An arginine on a loop next to a strand phenylalanine is the most distinctive residue of this site, which also takes in nonpolar strand residues, a short acidic helical stretch and a loop lysine. The target is a DUF424 family protein from the DPANN group, possibly just one domain of it. All structures and binding effects described here are computed predictions, not measurements.

Target sequence: MVAVADKELIGKKFKFRNTDFFVNPRFYKGRSASEKEIIVLLKSAVSMNLVGAKSVACGKSSGAISDENILMISKKVPHAQAIVMQI

Starting antibody Fv: VH: QVQLVQSGAEVKKPGASVKVSCKASGYTGFIPEMHWVRQAPGQGLEWMGEIITMLNKNNYNEKFKSRVTMTRDTSTSTVYMELSSLRSEDTAVYYCARYGIDQALDLWGQGTTVTVSS VL: DIQMTQSPSSLSASVGDRVTITCRASQGIDDDLAWYQQKPGKAPKLLIYSASKLYTGVPSRFSGSGSGTDFTFTISSLQPEDIATYYCQQREELPFTFGQGTKLEIK

The two are predicted to dock like this:
């Protein structure tokens, strides 16, 4: 599992469908990384969990995320999950 | 090439239950957010509820909340809607539909006719 | 629950006519509105999302406008294949309610 969130979103809660979506620091905790570094990491990931426009764009660039994998938790904040089949 | 294929027509008696399936072909290991909408004969569309498969969260229209259950089987890319304590006014076509990134129902199943008669 | 009221309930028009259907929400829904087309015996199809955005593959004669409570759906030049019932749906808050529908017929 590779978990990536846009830095500014970490620790925030979003009201979504009568519930809270929490960008949990314990789940998305880790080092800062460039977009290029994240794309490389995601290309080898078995599974991923992404929050935010920049993070989801990296998932799309890796080839693992398409529009069907994306949930808009607010008008501007996408969330994506994928399991990558091992070839 | 993604399609939503629903189970066949059902005839039920009042008080029975019905379980309608919706297979999301073209997906592997994941099911998109799915909504259920019904349409009684000669009537409009009625939103019944949703399953947000990514979050394992269901929301139901309060009108049906005591009688409806929505479930999934990720291994078969299938979602289910079960409606219990059927009444004659539950006679309708039941649709599953994908709620896409466009935040609208952008792909629909062919519909499943459920007839409740005594 | 947010109620969606469509006008008119039914409508008859000639090929080539400009057709307008309205949808009014009982409270503000921003641009969280979609328009669907349903032909007899078929499942609905998405035409317009976010009040004014045309879904992929939908002919450009279809358009939508509005925000808040008052929304308009327009067919700029009616075609024979546009015979259908049209529905709006709000997606601002649960339950995601539909309008009652507008049945469109060709004269």

HC and LC mark the antibody's heavy and light chains, each numbered sequentially rather than by an antibody scheme. Every design is made from the running best and compared with it.

## HC 103 in CDR-H3

Before HC Gln103→Met goes on an order sheet, is it predicted to hurt binding? No, it helps, and it is carried forward. Glutamine rests against target Met72 alone, whereas methionine also reaches Ser74 and Lys75. A flexible, nonpolar chain probably suits this strand surface better than an amide. HC Tyr27 and Pro32 also gain contacts around the target's helical stretch.

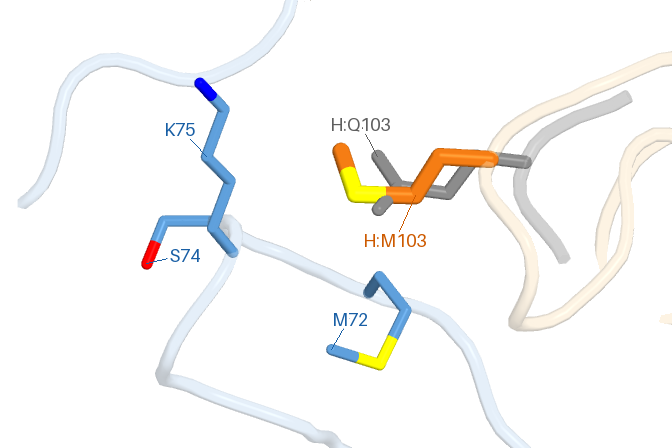
HC Gln103→Met beside target Met72, Ser74 and Lys75, with the old side chain gray, the new one orange and target residues blue. The close-ups each come from a single predicted structure, whose polar contacts are dashed; the discussion ignores those that don't recur across predictions.

## HC 99 and LC 96

Can the variant with HC Tyr99→Asp and LC Phe96→Tyr out-bind the running best? No, it is predicted to fall far short. In these CDR3 loops, HC Tyr99 grazes target Arg17 and LC Phe96 lies against it. The variant yields no reliable pose, so its contacts are unknown and neither mutation can be singled out.

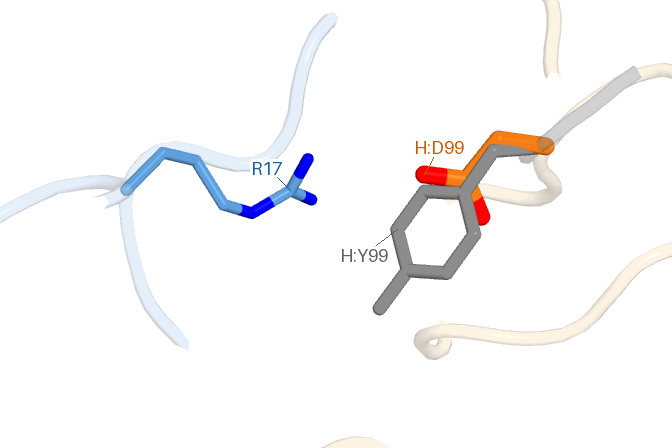
HC Tyr99→Asp near target Arg17, with the variant laid onto the earlier design's pose.

## HC 30 and HC 57

Do HC Phe30→Asp and HC Lys57→Met amount to a gain, a loss or neither? A predicted gain, and both are kept. In CDR-H1, Phe30 only brushes target Glu68 and Asn69, and aspartate makes no lasting contact. In CDR-H2, Lys57 touches target Thr19, while methionine meets Phe16, a natural partner for a nonpolar chain. That may help, but the two mutations are never separated.

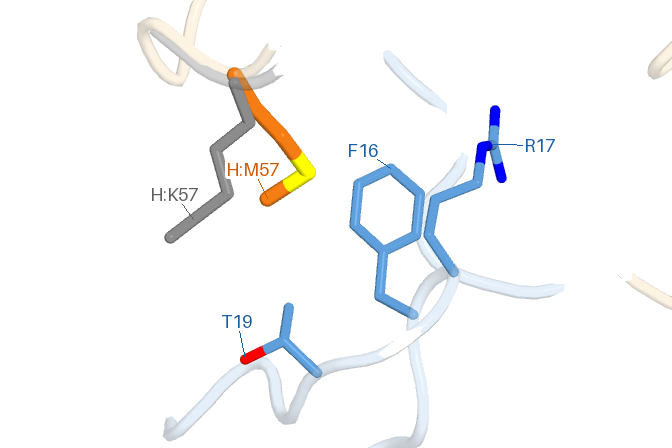
HC Lys57→Met beside target Phe16, Arg17 and Thr19.

## LC 32 in CDR-L1

Is predicted binding enhanced by LC Asp32→Val? No, it is greatly diminished. Aspartate forms a salt bridge with target Lys75, which uncharged valine cannot replace. LC Arg91 also ends up near target Arg17, bringing two positive charges together.

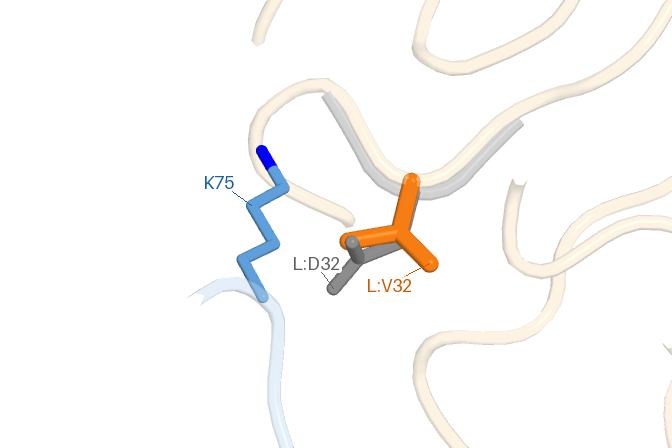
LC Asp32→Val near target Lys75.

## HC 31 in CDR-H1

Which is expected to bind more strongly, HC Ile31→Phe or the running best? The variant appears stronger and becomes the running best. Isoleucine has no consistent contact, but phenylalanine lies against target Glu68, plausibly covering the carbon portion of that side chain. Nearby, HC Tyr27 gains a hydrogen bond to target Asn69.

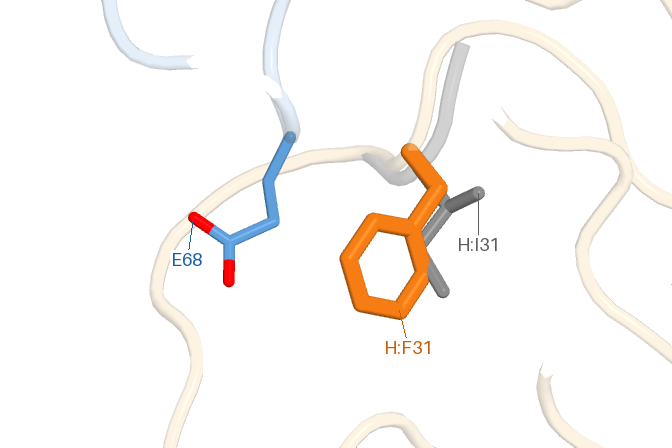
HC Ile31→Phe beside target Glu68.

## HC 103 again

Would HC Met103→Val hurt binding? Yes, predicted binding suffers badly. Methionine spans target Met72, Ser74 and Lys75, and valine holds none of them, although HC Ile101 picks up Met72. Being nonpolar is apparently not enough without the length to reach the strand.

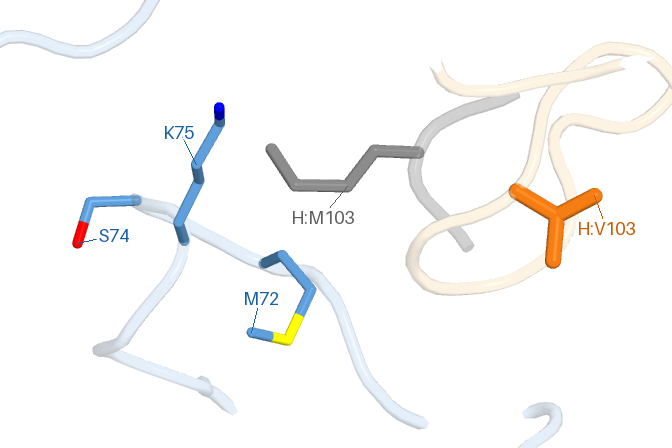
HC Met103→Val near target Met72, Ser74 and Lys75.

## HC 59 and LC 91

Can HC Asn59→Asp with LC Arg91→His beat the running best? No, the pair is modelled as much weaker. In CDR-H2, aspartate loses asparagine's faint contact with target Arg17. In CDR-L3, histidine forms a backbone hydrogen bond with target Lys75, which arginine only skims. Meanwhile, HC Tyr27 and Met54 lose hydrogen bonds and HC Met57 leaves target Phe16, which may outweigh the new bond. Either mutation could be responsible.

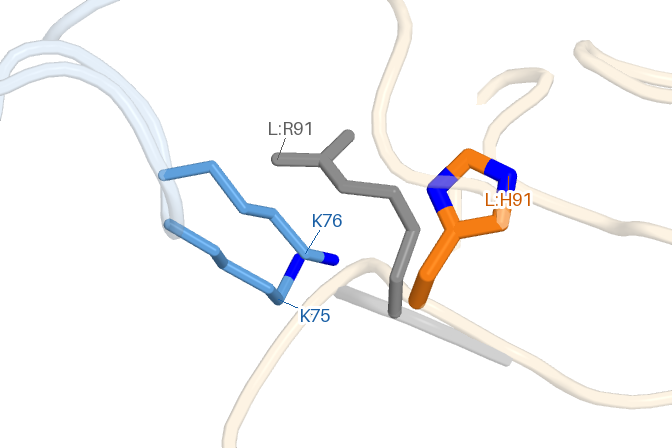
LC Arg91→His near target Lys75 and Lys76, with the old binder laid onto the new pose.

## HC 55 in CDR-H2

Is HC Leu55→Phe a gain, a loss or neutral? A predicted loss. Leucine sits against target Phe16, Phe21 and Leu71, and phenylalanine adds Ile73 and His79. However, HC Met54 loses its backbone hydrogen bond to target Gln81, and HC Met57 loses its contact with target Thr19. The larger ring may nudge the loop out of place, so touching more residues need not mean a better fit.

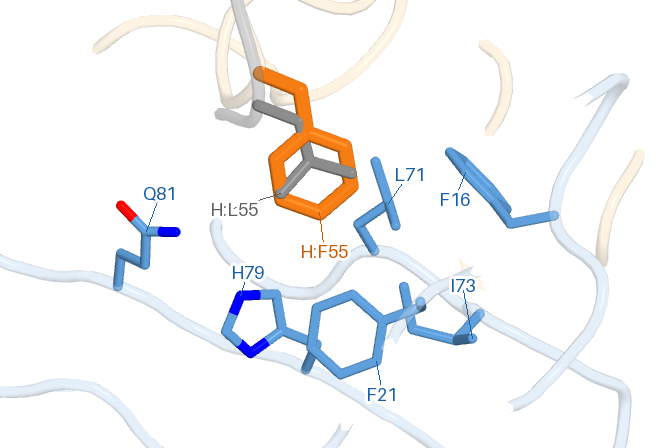
HC Leu55→Phe among target Phe16, Phe21, Leu71, Ile73, His79 and Gln81.

## HC 31 again

Does HC Phe31→Arg enhance binding? No, the prediction is weaker. Arginine might seem a good match for target Glu68, but it hardly touches that residue and forms no salt bridge. HC Tyr27 also loses both hydrogen bonds to the helical stretch. Opposite charge seems a poor substitute for the ring's packing.

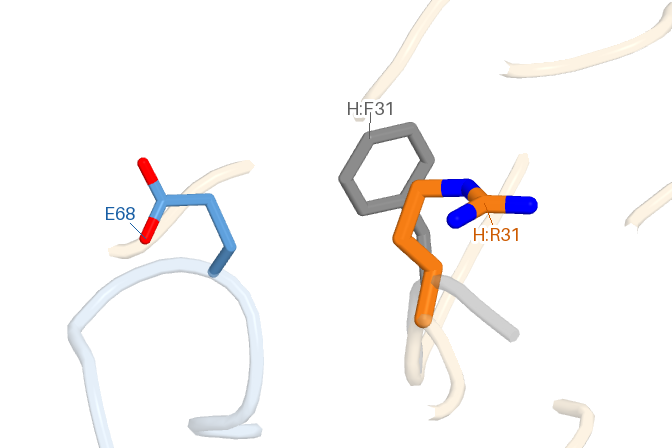
HC Phe31→Arg near target Glu68.

## LC 92 in CDR-L3

How does LC Glu92→Tyr rank against the running best? Their predicted binding looks equivalent, and the running best keeps glutamate. Neither side chain has a stable contact with the target, which probably explains why so different a residue matters so little.

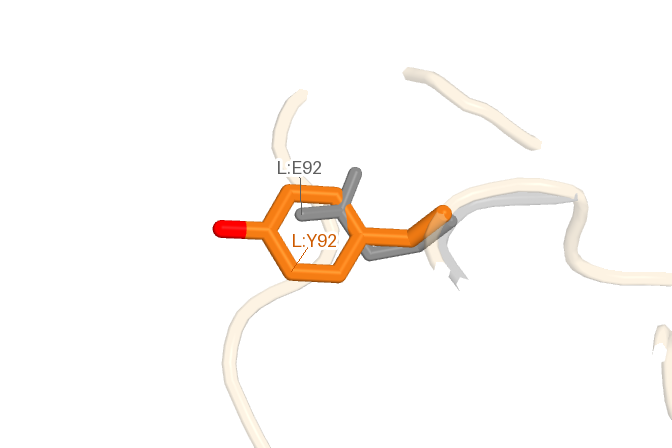
LC Glu92→Tyr, with no target residue close enough to be drawn.

## An amide at HC 31

Before ordering HC Phe31→Asn, should we expect it to hurt binding? Yes, binding is predicted to suffer. The small amide only grazes target Glu68, likely lacking the ring's breadth. HC Ile101 gains contact with target Met72, but HC Met54 loses its backbone hydrogen bond to target Gln81.

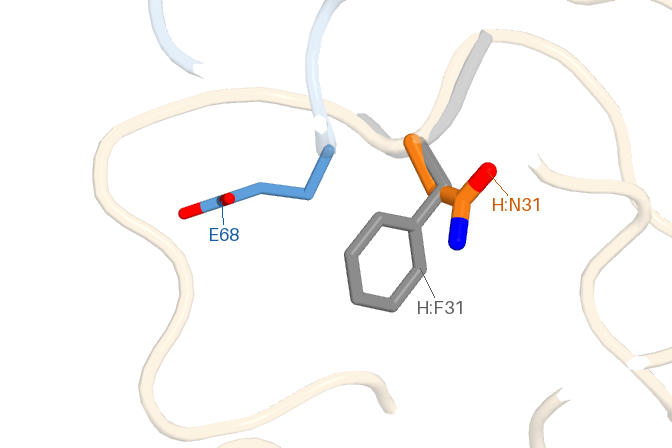
HC Phe31→Asn near target Glu68.

## HC 98 and LC 94

Can the variant with HC Arg98→Lys and LC Leu94→Phe outdo the running best? No, it falls well short in the prediction. At the base of CDR-H3, lysine loses arginine's light contact with target Glu68. In CDR-L3, phenylalanine keeps leucine's contact with target Arg17 and adds Asn18. These modest changes do not explain so large a loss or show which mutation causes it.

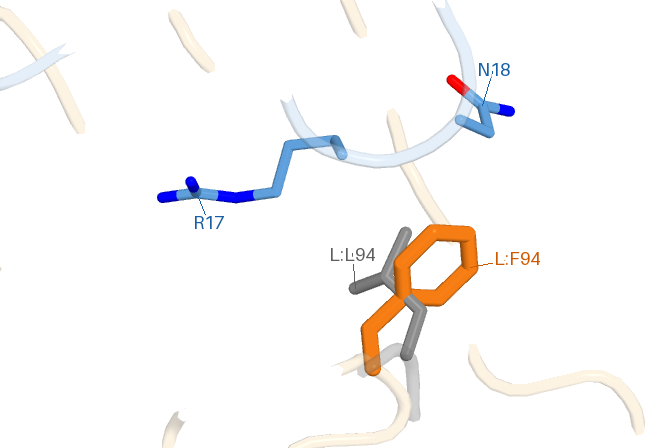
LC Leu94→Phe beside target Arg17 and Asn18.

## HC 52 in CDR-H2

Does HC Ile52→Asp count as a gain, a loss or neither? A large predicted loss. Isoleucine nestles against target Phe16, Arg17 and Leu71, while the aspartate variant cannot be placed with confidence. Burying a charge beside two nonpolar residues is probably costly, even with an arginine nearby.

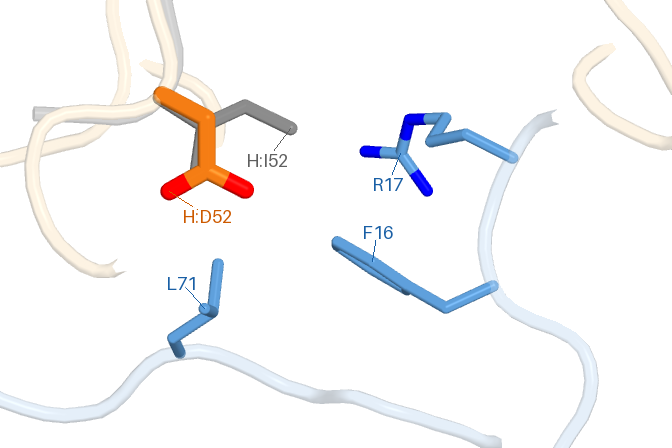
HC Ile52→Asp near target Phe16, Arg17 and Leu71, with the variant laid onto the earlier design's pose.

## LC 32 again

Is binding enhanced by LC Asp32→Glu? No, the prediction is essentially unaltered, and aspartate stays. Glutamate preserves the salt bridge with target Lys75. Taken with the valine result, this suggests that the negative charge matters more than the exact length.

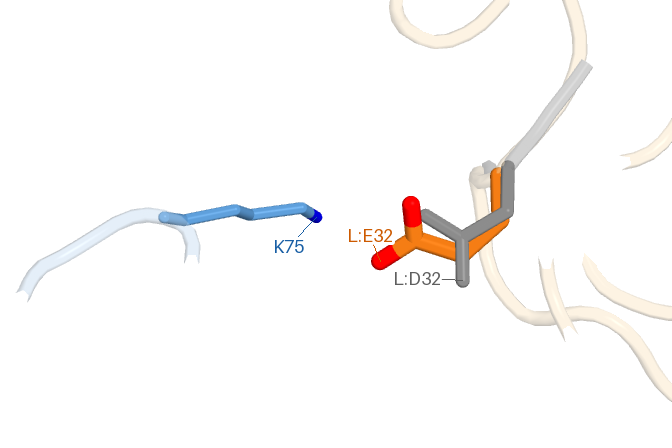
LC Asp32→Glu beside target Lys75.

## HC 101 in CDR-H3

Which should bind more strongly, HC Ile101→Pro or the running best? The running best, by prediction. Both side chains rest on target Asp67 and Ile70, so the contacts do not explain the difference. Proline may constrain the loop unfavorably or cover the surface less fully.

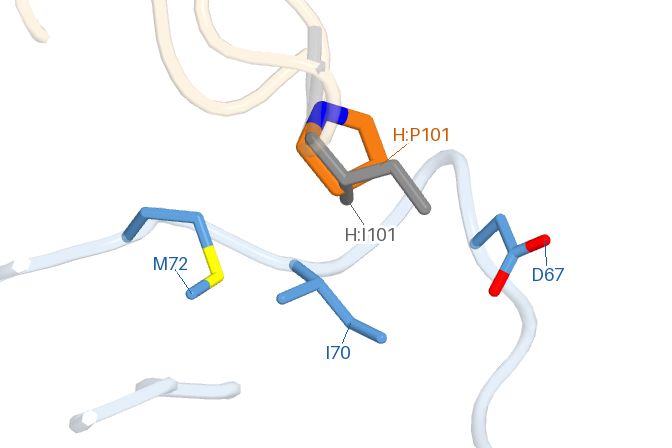
HC Ile101→Pro near target Asp67, Ile70 and Met72.

## HC 32 in CDR-H1

Would ordering HC Pro32→Phe mean giving up binding strength? Yes, predicted binding drops. Proline fits against target Asn69, Ile70 and Leu71, but phenylalanine finds no steady partner. Its neighbor HC Phe31 moves from target Glu68 to Gln81, and HC Tyr27 and Glu33 lose contacts. The compact proline probably both fills this spot and shapes the loop.

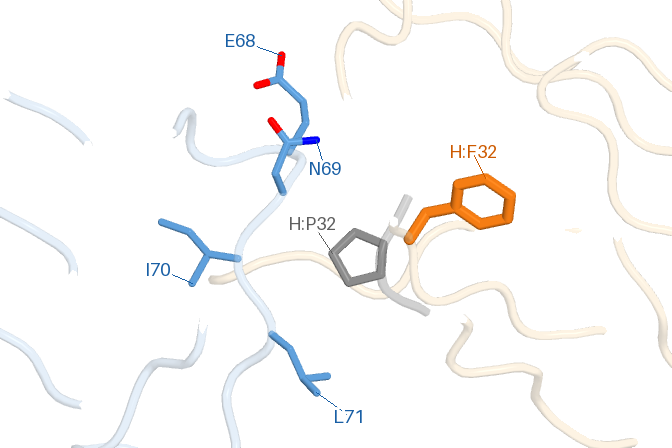
HC Pro32→Phe near target Glu68, Asn69, Ile70 and Leu71.

## An acid at HC 31

Can HC Phe31→Glu bind more tightly than the running best? No, it is predicted to be far weaker. Glutamate scarcely touches target Glu68, and HC Pro32 loses its hold on target Asn69, Ile70 and Leu71. Repulsion between the acids may add to the cost of losing the ring.

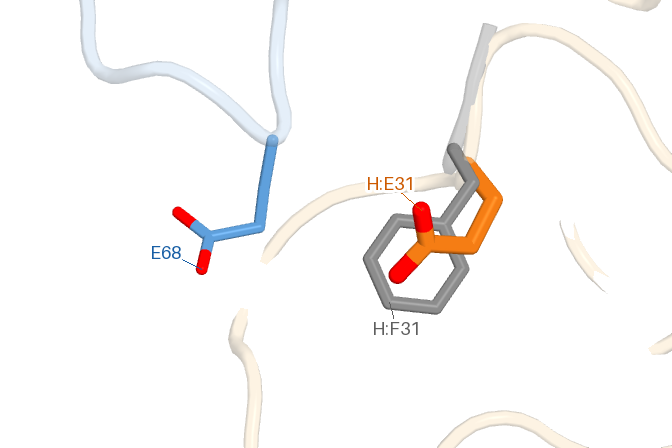
HC Phe31→Glu near target Glu68.

## HC 31 and HC 55

Are HC Phe31→Met and HC Leu55→Tyr together a gain, a loss or neutral? A predicted loss. Methionine keeps only a marginal contact with target Glu68. Tyrosine retains leucine's partners and adds a hydrogen bond to target His79, yet HC Glu33 and Ile52 lose target Leu71, and HC Pro32 loses target Ile70. Earlier designs cast suspicion on both mutations, but neither is tested alone.

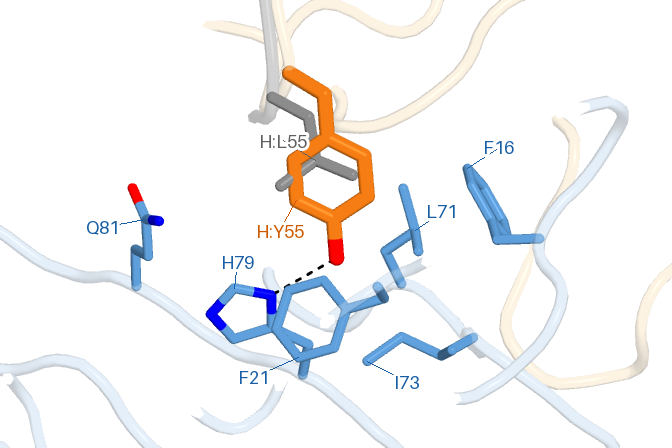
HC Leu55→Tyr among target Phe16, Phe21, Leu71, Ile73, His79 and Gln81.

## What the predictions favor

The best design overall carries HC Phe30→Asp, Ile31→Phe, Lys57→Met and Gln103→Met, with the LC unchanged. Its interface is confidently modelled, and its predicted binding is far better than at the start.

Final sequence: VH: QVQLVQSGAEVKKPGASVKVSCKASGYTGDFPEMHWVRQAPGQGLEWMGEIITMLNMNNYNEKFKSRVTMTRDTSTSTVYMELSSLRSEDTAVYYCARYGIDMALDLWGQGTTVTVSS VL: DIQMTQSPSSLSASVGDRVTITCRASQGIDDDLAWYQQKPGKAPKLLIYSASKLYTGVPSRFSGSGSGTDFTFTISSLQPEDIATYYCQQREELPFTFGQGTKLEIK

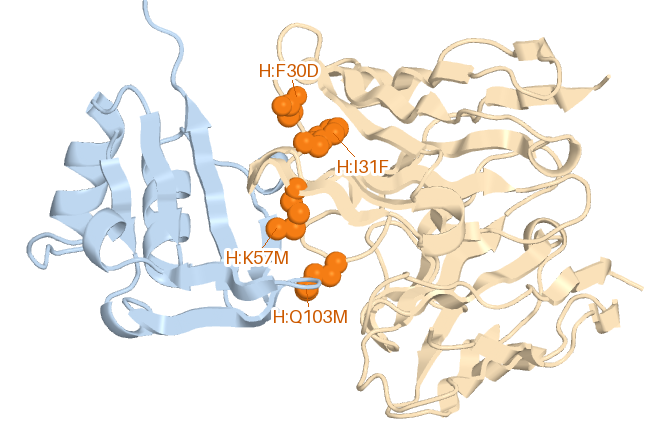
The final complex, with the target pale blue, the binder pale orange and side chains that differ from the start as orange spheres.

The predictions favor a nonpolar center flanked by paired charges. HC Ile52, Leu55 and Met57 cover the target patch of Phe16, Phe21 and Leu71, where aliphatic side chains appear to fit well. HC Met54 adds packing and a backbone hydrogen bond to target Gln81. Along the target's helical stretch, the preferred residues are phenylalanine at HC 31, proline at HC 32 and isoleucine at HC 101, with HC Tyr27 supplying hydrogen bonds. HC 103 does best with a long, nonpolar chain reaching target Met72, Ser74 and Lys75.

Target Lys75 pairs with LC Asp31 and an acid at LC 32, either aspartate or glutamate. Target Arg17 is held by salt bridges from HC Glu33 and Glu50 and by packing from LC Leu94 and Phe96, though none of these four is varied alone.

The predictions argue most strongly against an acid at HC 31 or 52, a short side chain at HC 103 and loss of the charge at LC 32. They also disfavor bulky rings at HC 32 or 55, and any added contact that comes at the expense of its neighbors.